Mutations in a helical minibinder against a PqqD family protein

The site on this PqqD family protein from Actinomycetes poses a problem of mixed chemistry. Its helices present aliphatic and aromatic side chains, while a neighboring strand and loops offer small side chains and backbone groups, with amides and carboxylates scattered among them. A binder has to cover the greasy surface without stranding polar groups away from water.

Target sequence: MAVRPHSWIQAAVSADGRMELSGAGVQFHCGPVGTAMWIALCQRDWQLDAAAVLLAGYWHIDLANTRADLEIWVTELWDAGLLAYHE

The starting design is a helical minibinder of 89 residues: NNSDYFEKNGALGKAMAKNPVKLIVDFLKFLVKTKENSDKLVDLFSQSPEMAKEAIPFLEKIVKSLKGDPELQQLFKDLIDSIKEKVSQ

A model of the two together, with the target as the first chain:
């Protein structure tokens, strides 16, 4: 299962670390933690396990808790209509 | 309950809220040090002209702040050059 942002989603990161995701009449805002999770997912081709390892290693937090937080983050993006199965 | 989990995540979240720009900059400094992560940053920042417009001036500020670290400074210069090249395609 390959879940990724729609190809038409635009991301804008502001100077204070907040991020807006937009496209097709959808807007989603998040703070710097969401921005970091978005970057980590992009860095690992939206492979959740690999993104969790990146975040947990960098921020020295528990991997299982990081993976769970990342799953919740991805679910929120999915429910907002920002993600699609590889299409 | 869960005080260990809450304290770890709560402390990180609070630290980012107080100085989110610094924490993002430090994360980028970590990412540019390997080719794999740097290439992915190029993809991220060049995905649209609007993203590149915001990212390039921000990255140039990081370059200016790194005059005491020429190796890391050059990594960010290379990143900026790659973003500009890819967006112009």
């Amino acid at each position: 299962m390959a879940v990724r942002p729609h190809s038409w989603i635009q991301a804008a990161v502001s100077a204070d670390g907040r991020m807006e995701l937009s496209g097709a009449g959808v807007q989603f805002h998040c703070g710097p933690v969401g921005t970091a999770m978005w970057i980590a997912l992009c860095q690992r081709d939206w492979q959740l396990d690999a993104a969790a390892v990146l975040l947990a290693g960098y921020w020295h937090i528990d991997l299982a808790n990081t993976r769970a937080d990342l799953e919740i983050w991805v679910t929120e993006l999915w429910d907002a209509g920002l993600l699609a199965y590889h299409e | 309950n869960n005080s260990d989990y809450f304290e770890k995540n709560g402390a990180l979240g609070k630290a980012m809220a107080k100085n989110p720009v610094k924490l993002i900059v430090d994360f980028l400094k970590f990412l540019v040090k390997t080719k794999e992560n740097s290439d992915k940053l190029v993809d991220l920042f060049s995905q649209s002209p609007e993203m590149a417009k915001e990212a390039i001036p921000f990255l140039e500020k990081i370059v200016k702040s790194l005059k005491g670290d020429p190796e890391l400074q050059q990594l960010f210069k290379d990143l900026i050059d790659s973003i500009k090249e890819k967006v112009s395609q």

All structures and effects on binding described here come from computational prediction, and none from work at the bench. Each mutant is made from the working design, the best one so far, and is compared with it.

1. Phe58 to Leu changes a residue in binder helix 5 that has no consistent contact with the target. The mutation is predicted to be favorable for binding. Leu58 settles against target Ala15, and binder Phe27 gains a contact with target Leu55. The smaller, branched side chain probably fits beside this target loop more easily than a ring does. Leu58 enters the working design.

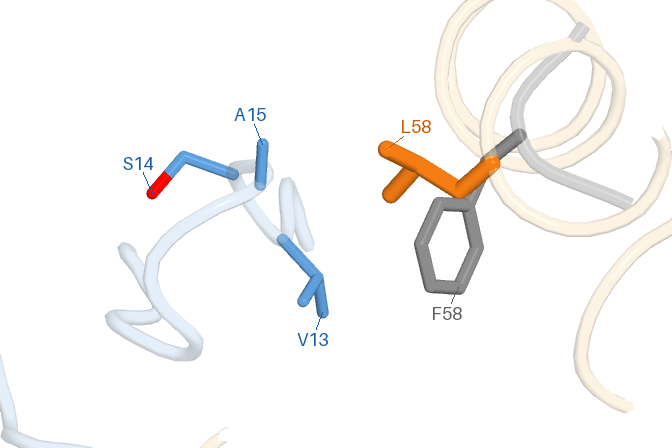
Binder Phe58 to Leu, with the old side chain in gray, the new one in orange, and target Val13, Ser14 and Ala15 in blue. Throughout, dashed lines are the polar contacts of just the one model drawn; the text counts only contacts that most of the models share.

2. Leu44 to Lys replaces a side chain in binder helix 4 that lies against target Ile39 and Cys42. For this mutant, predicted binding deteriorates sharply. The binder can no longer be placed reliably, so there are no new contacts to read. The likely cause is the cost of burying a charge against a nonpolar patch. Leu44 stays.

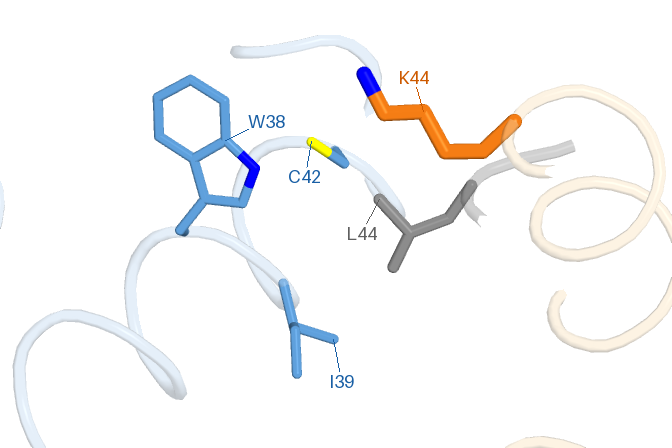
Binder Leu44 to Lys beside target Trp38, Ile39 and Cys42.

3. Asn37 to Gly removes a side chain early in binder helix 4, where the asparagine hydrogen bonds to target Arg44 and has a backbone hydrogen bond with target Gln43. With glycine present, the binder's hold is expected to tighten. The backbone bond survives, while the Arg44 bond goes, as do the contacts of binder Phe6 with target Met37 and binder Leu41 with target Gln43. These losses do not explain the gain, though glycine may let the backbone sit more comfortably. Gly37 is carried forward.

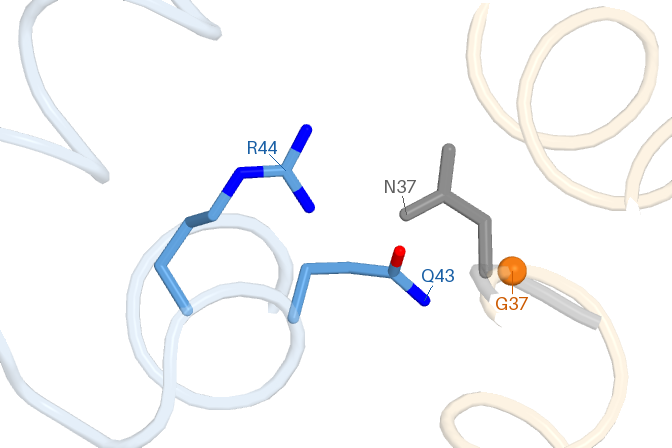
Binder Asn37 to Gly beside target Gln43 and Arg44.

4. Asp26 to Gly alters a residue in binder helix 3 that has a backbone hydrogen bond with target Tyr58. For this mutant, the computed affinity declines steeply. That bond remains, but binder Leu58 leaves target Ala15, and the binder's N-terminus picks up target Gln27 and His29. Glycine within this helix may weaken it and shift how the binder sits, although the local contacts give no direct explanation. Asp26 is retained.

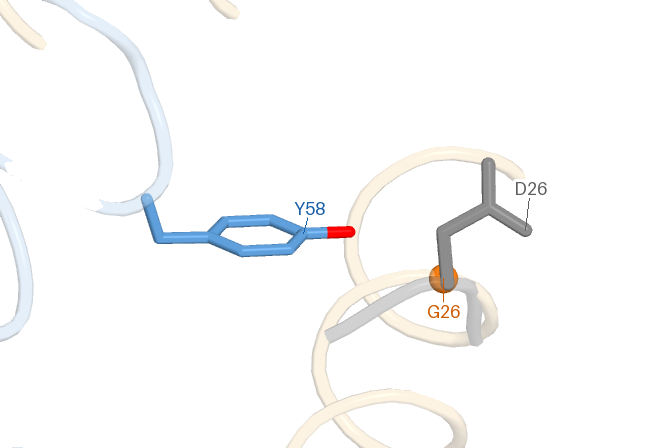
Binder Asp26 to Gly beside target Tyr58.

5. Glu54 to Lys reverses a charge in binder helix 5, where the glutamate rests on target Ala12 and hydrogen bonds to the backbone of target Val13. Relative to the working design, the mutation makes the modelled interaction weaker. Lysine only grazes target Ala12, Val13, Ser14 and Glu20, and packing shifts elsewhere. It cannot accept a hydrogen bond from a backbone amide as a carboxylate can, which plausibly accounts for the loss. Glu54 stays.

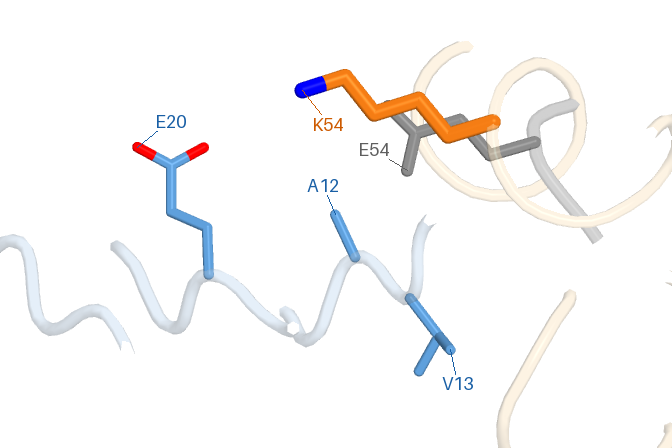
Binder Glu54 to Lys beside target Ala12, Val13 and Glu20.

6. Met51 to Val shortens a side chain in binder helix 5 that contacts target Ala11 and Val13. The change is computed to be favorable for binding. Val51 sits against target Gln10 and Ala11, while binder Ser3 gains target Phe28 and binder Phe6 gains target Val33 and Met37. A compact side chain may suit this strand and let helix 1 seat more closely too. Val51 joins the working design.

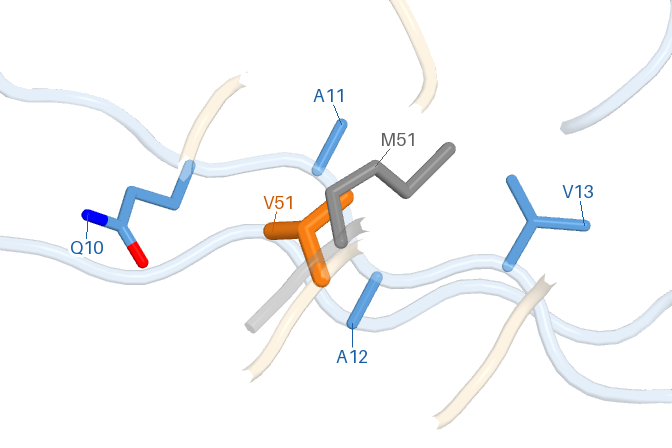
Binder Met51 to Val beside target Gln10, Ala11, Ala12 and Val13.

7. Phe6 to Leu takes a ring out of binder helix 1, where it touches target Val33, Met37, Asp69, Ile72 and Trp73. For this mutant, predicted binding persists essentially unchanged. Leucine keeps target Asp69, Ile72 and Trp73 but gives up the others, and some contacts elsewhere lapse. A medium-sized hydrophobic residue appears sufficient here. The working design keeps Phe6.

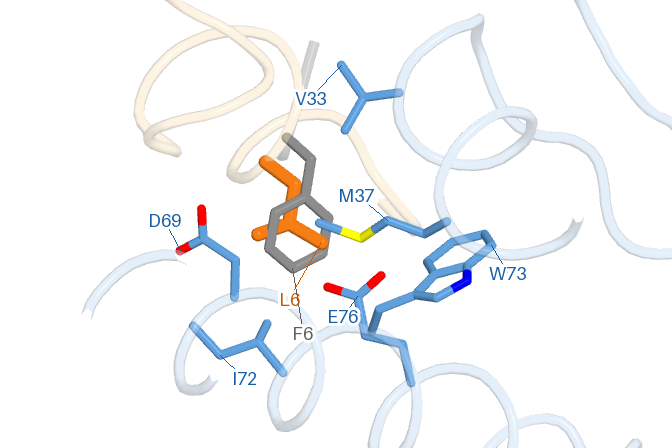
Binder Phe6 to Leu among target Val33, Met37, Asp69, Ile72, Trp73 and Glu76.

8. Gln47 to Ile falls in the loop between binder helices 4 and 5, where the glutamine hydrogen bonds to the backbone of target Ala11. With isoleucine in place, the binder's hold is predicted to loosen. Ile47 leans on target Gln10, but its side chain cannot form hydrogen bonds. The packing apparently does not repay the lost bond to the strand. Gln47 stays.

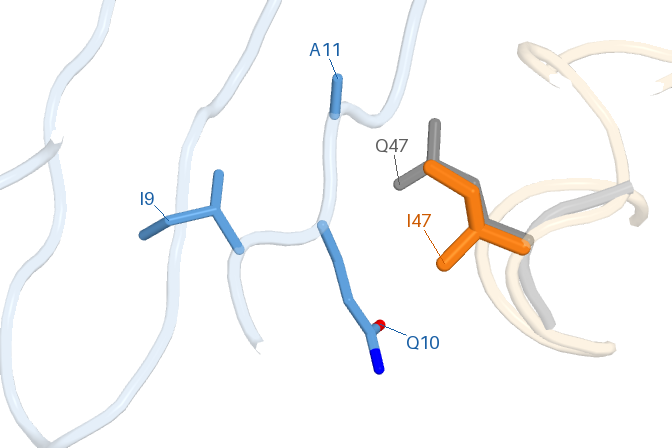
Binder Gln47 to Ile beside target Ile9, Gln10 and Ala11.

9. Met16 to Phe puts a ring in binder helix 2, where methionine lies across target Pro32, Val33, Ala36 and Trp59. For this mutant, the modelled affinity holds about steady. Phenylalanine retains only target Trp59. Contact between the aromatic side chains may offset the reach of the flexible methionine. Met16 is kept.

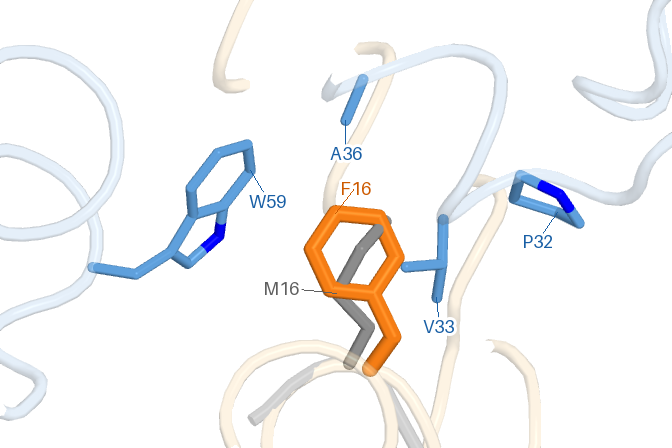
Binder Met16 to Phe among target Pro32, Val33, Ala36 and Trp59.

10. Asn2 to Gln lengthens an amide at the start of binder helix 1 that just brushes target His29. Relative to the working design, the predicted interaction is neither appreciably stronger nor weaker. Gln2 makes fuller contact with the histidine, but a contact so near the chain end is probably too mobile to contribute much. Asn2 remains.

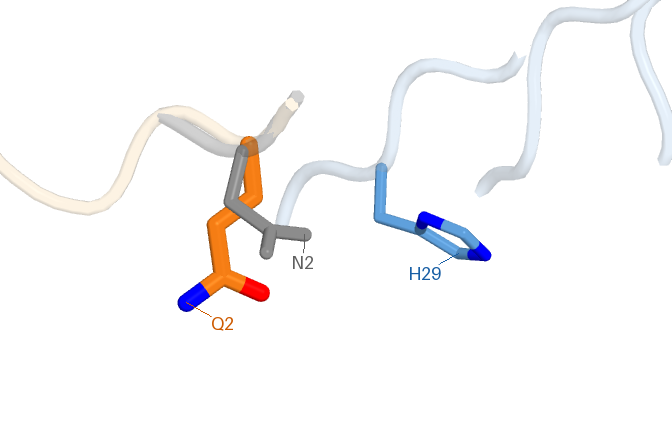
Binder Asn2 to Gln beside target His29.

11. Glu36 to Gln removes a charge in binder helix 4, at a position with no persistent target partner. The mutation is predicted to be neutral for binding. Gln36 makes only glancing contact with target Gln43 and Arg44, which suggests that either side chain mostly faces water. Glu36 stays.

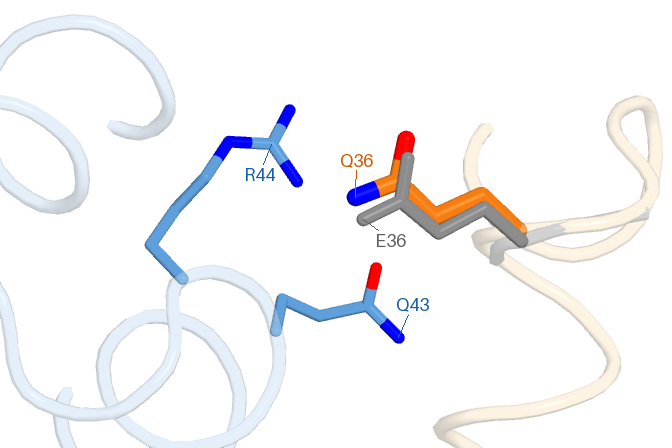
Binder Glu36 to Gln beside target Gln43 and Arg44.

12. Glu7 to Tyr replaces a carboxylate in binder helix 1 that hydrogen bonds to the backbone of target Gly31, Val33 and Gly34, at the start of a helix. For this mutant, computed binding stays much the same. Tyrosine lies against target Ile72 instead. Binder Ser3 and Phe6 lose contacts, while binder Phe27 gains target Ala40. A carboxylate is a natural partner for the free amides at a helix's N-terminus, so the new packing presumably compensates for its loss. Glu7 is retained.

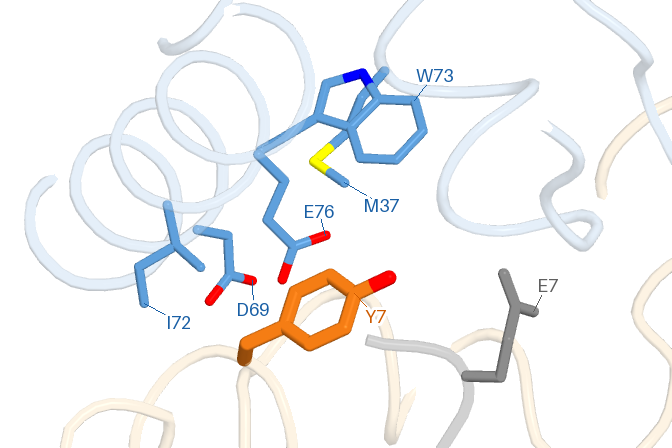
Binder Glu7 to Tyr, with the old binder laid onto the new pose, near target Met37, Asp69, Ile72, Trp73 and Glu76.

13. Lys40 to Asn changes a residue in binder helix 4 that runs along target Gln43 and forms a salt bridge with target Asp45. Once asparagine is present, the binder's hold is expected to loosen. The Gln43 contact persists but the salt bridge is gone, which points to the charge pair as the useful part. Lys40 stays.

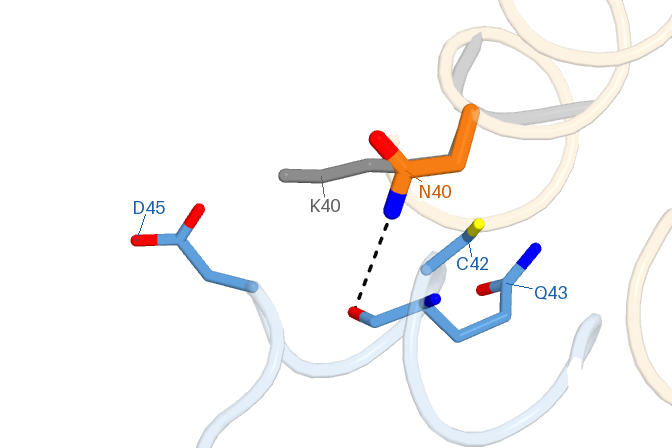
Binder Lys40 to Asn beside target Cys42, Gln43 and Asp45.

14. Ile24 to Glu introduces a charge in binder helix 3, where isoleucine sits against target Pro32 and Thr35. For this mutant, the predicted affinity falls drastically. No dependable arrangement of the complex emerges. The carboxylate would probably have to shed its water in a largely nonpolar space, with nothing to make up for it. Ile24 is kept.

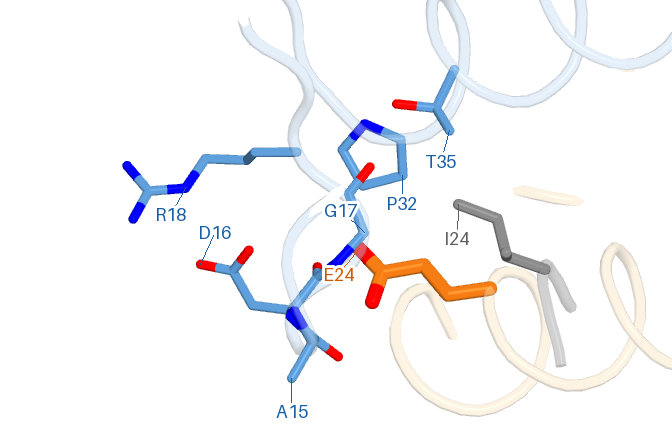
Binder Ile24 to Glu, with the mutant laid onto the earlier design's pose, near target Ala15, Asp16, Gly17, Arg18, Pro32 and Thr35.

15. Leu23 to Glu introduces a charge at the neighboring position in binder helix 3, where leucine contacts target Trp59. Relative to the working design, the mutation makes the predicted interaction stronger. Glu23 still lies against the tryptophan and now hydrogen bonds to it, presumably at the indole NH. That seems to outweigh the loss of a backbone bond between binder Leu12 and target Asp69, and of binder Phe27's contact with target Leu55. Glu23 is carried forward.

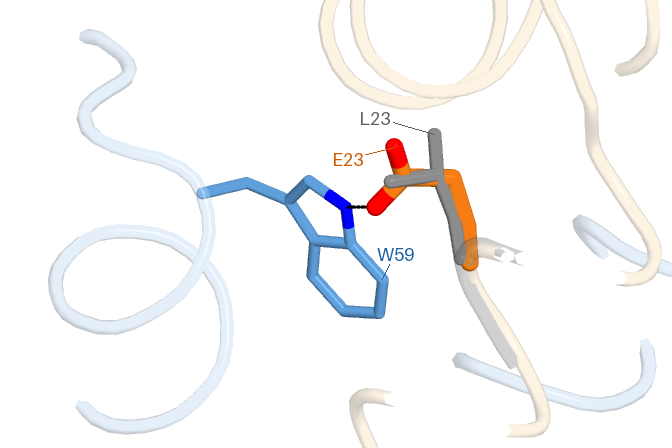
Binder Leu23 to Glu beside target Trp59.

16. Ala11 to Gly removes a methyl group in binder helix 2, at a residue that has a backbone hydrogen bond with target Asp69. The change is modelled as neutral for binding. Glycine loses that bond and only skims target Ile61 and Asp69, and binder Leu12 parts from target Met37. These contacts seem to contribute little on balance. The binder keeps Ala11.

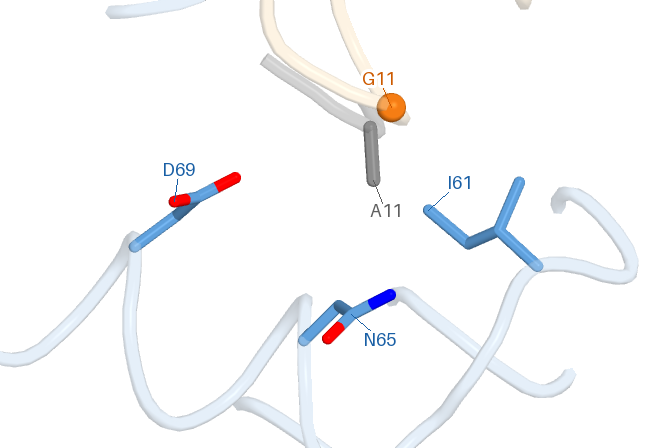
Binder Ala11 to Gly beside target Ile61, Asn65 and Asp69.

17. Met16 to Ile places a branched side chain in binder helix 2, where methionine touches target Pro32, Val33, Ala36 and Trp59. For this mutant, binding is predicted to remain about the same. Isoleucine keeps all of these but Ala36. Together with the phenylalanine mutant, this suggests that the position accepts several hydrophobic shapes. Met16 stays.

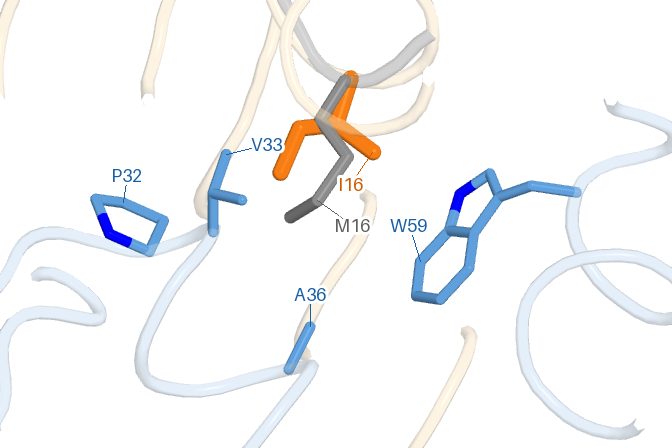
Binder Met16 to Ile among target Pro32, Val33, Ala36 and Trp59.

The best design of the series combines Phe58 to Leu, Asn37 to Gly, Met51 to Val and Leu23 to Glu. It ranks far above the starting design in predicted binding, and its interface is modelled with confidence.

Its sequence: NNSDYFEKNGALGKAMAKNPVKEIVDFLKFLVKTKEGSDKLVDLFSQSPEVAKEAIPLLEKIVKSLKGDPELQQLFKDLIDSIKEKVSQ

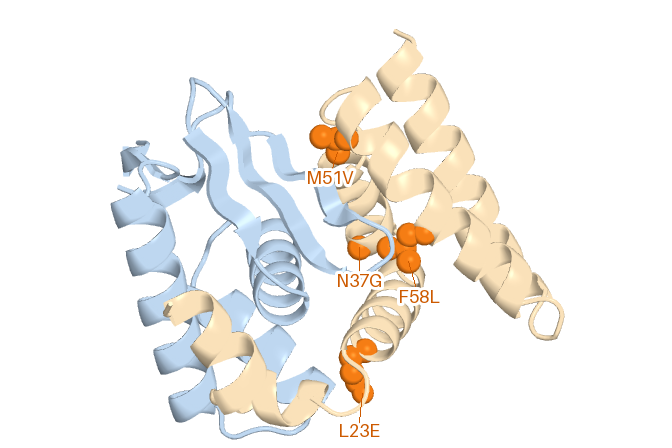
The whole final complex, with the target in pale blue, the binder in pale orange, and side chains that differ from the start as orange spheres.

Against this target, the predictions favor hydrophobic cover for the helical face. Binder Ile24 lies over target Pro32, Thr35 and Ala36, and binder Leu44 over target Ile39, and the charged replacement tried at each is heavily penalized. Binder Leu12, Phe27, Phe30 and Leu31 extend the cover across target Leu54, Tyr58 and Trp59, although no mutant tests them. Along the target strand and its adjoining loop, the smaller aliphatic residues Val51 and Leu58 are preferred to the methionine and phenylalanine they replace.

Around that core, the predictions favor polar side chains with a definite partner: binder Glu23 with target Trp59, binder Lys40 with target Asp45, and binder Gln47 with the strand backbone. Glutamate is also preferred to lysine at binder position 54, though its hydrogen bond to the strand is not seen in the final model. Binder positions 2, 6, 7, 11, 16 and 36 tolerate the substitutions tried. Glycine has to be judged by location, being favored at binder position 37 and strongly disfavored at 26. The changes to avoid, by these predictions, are charge at binder positions 24 and 44, glycine at 26, and loss of the matching polar groups at 40, 47 and 54.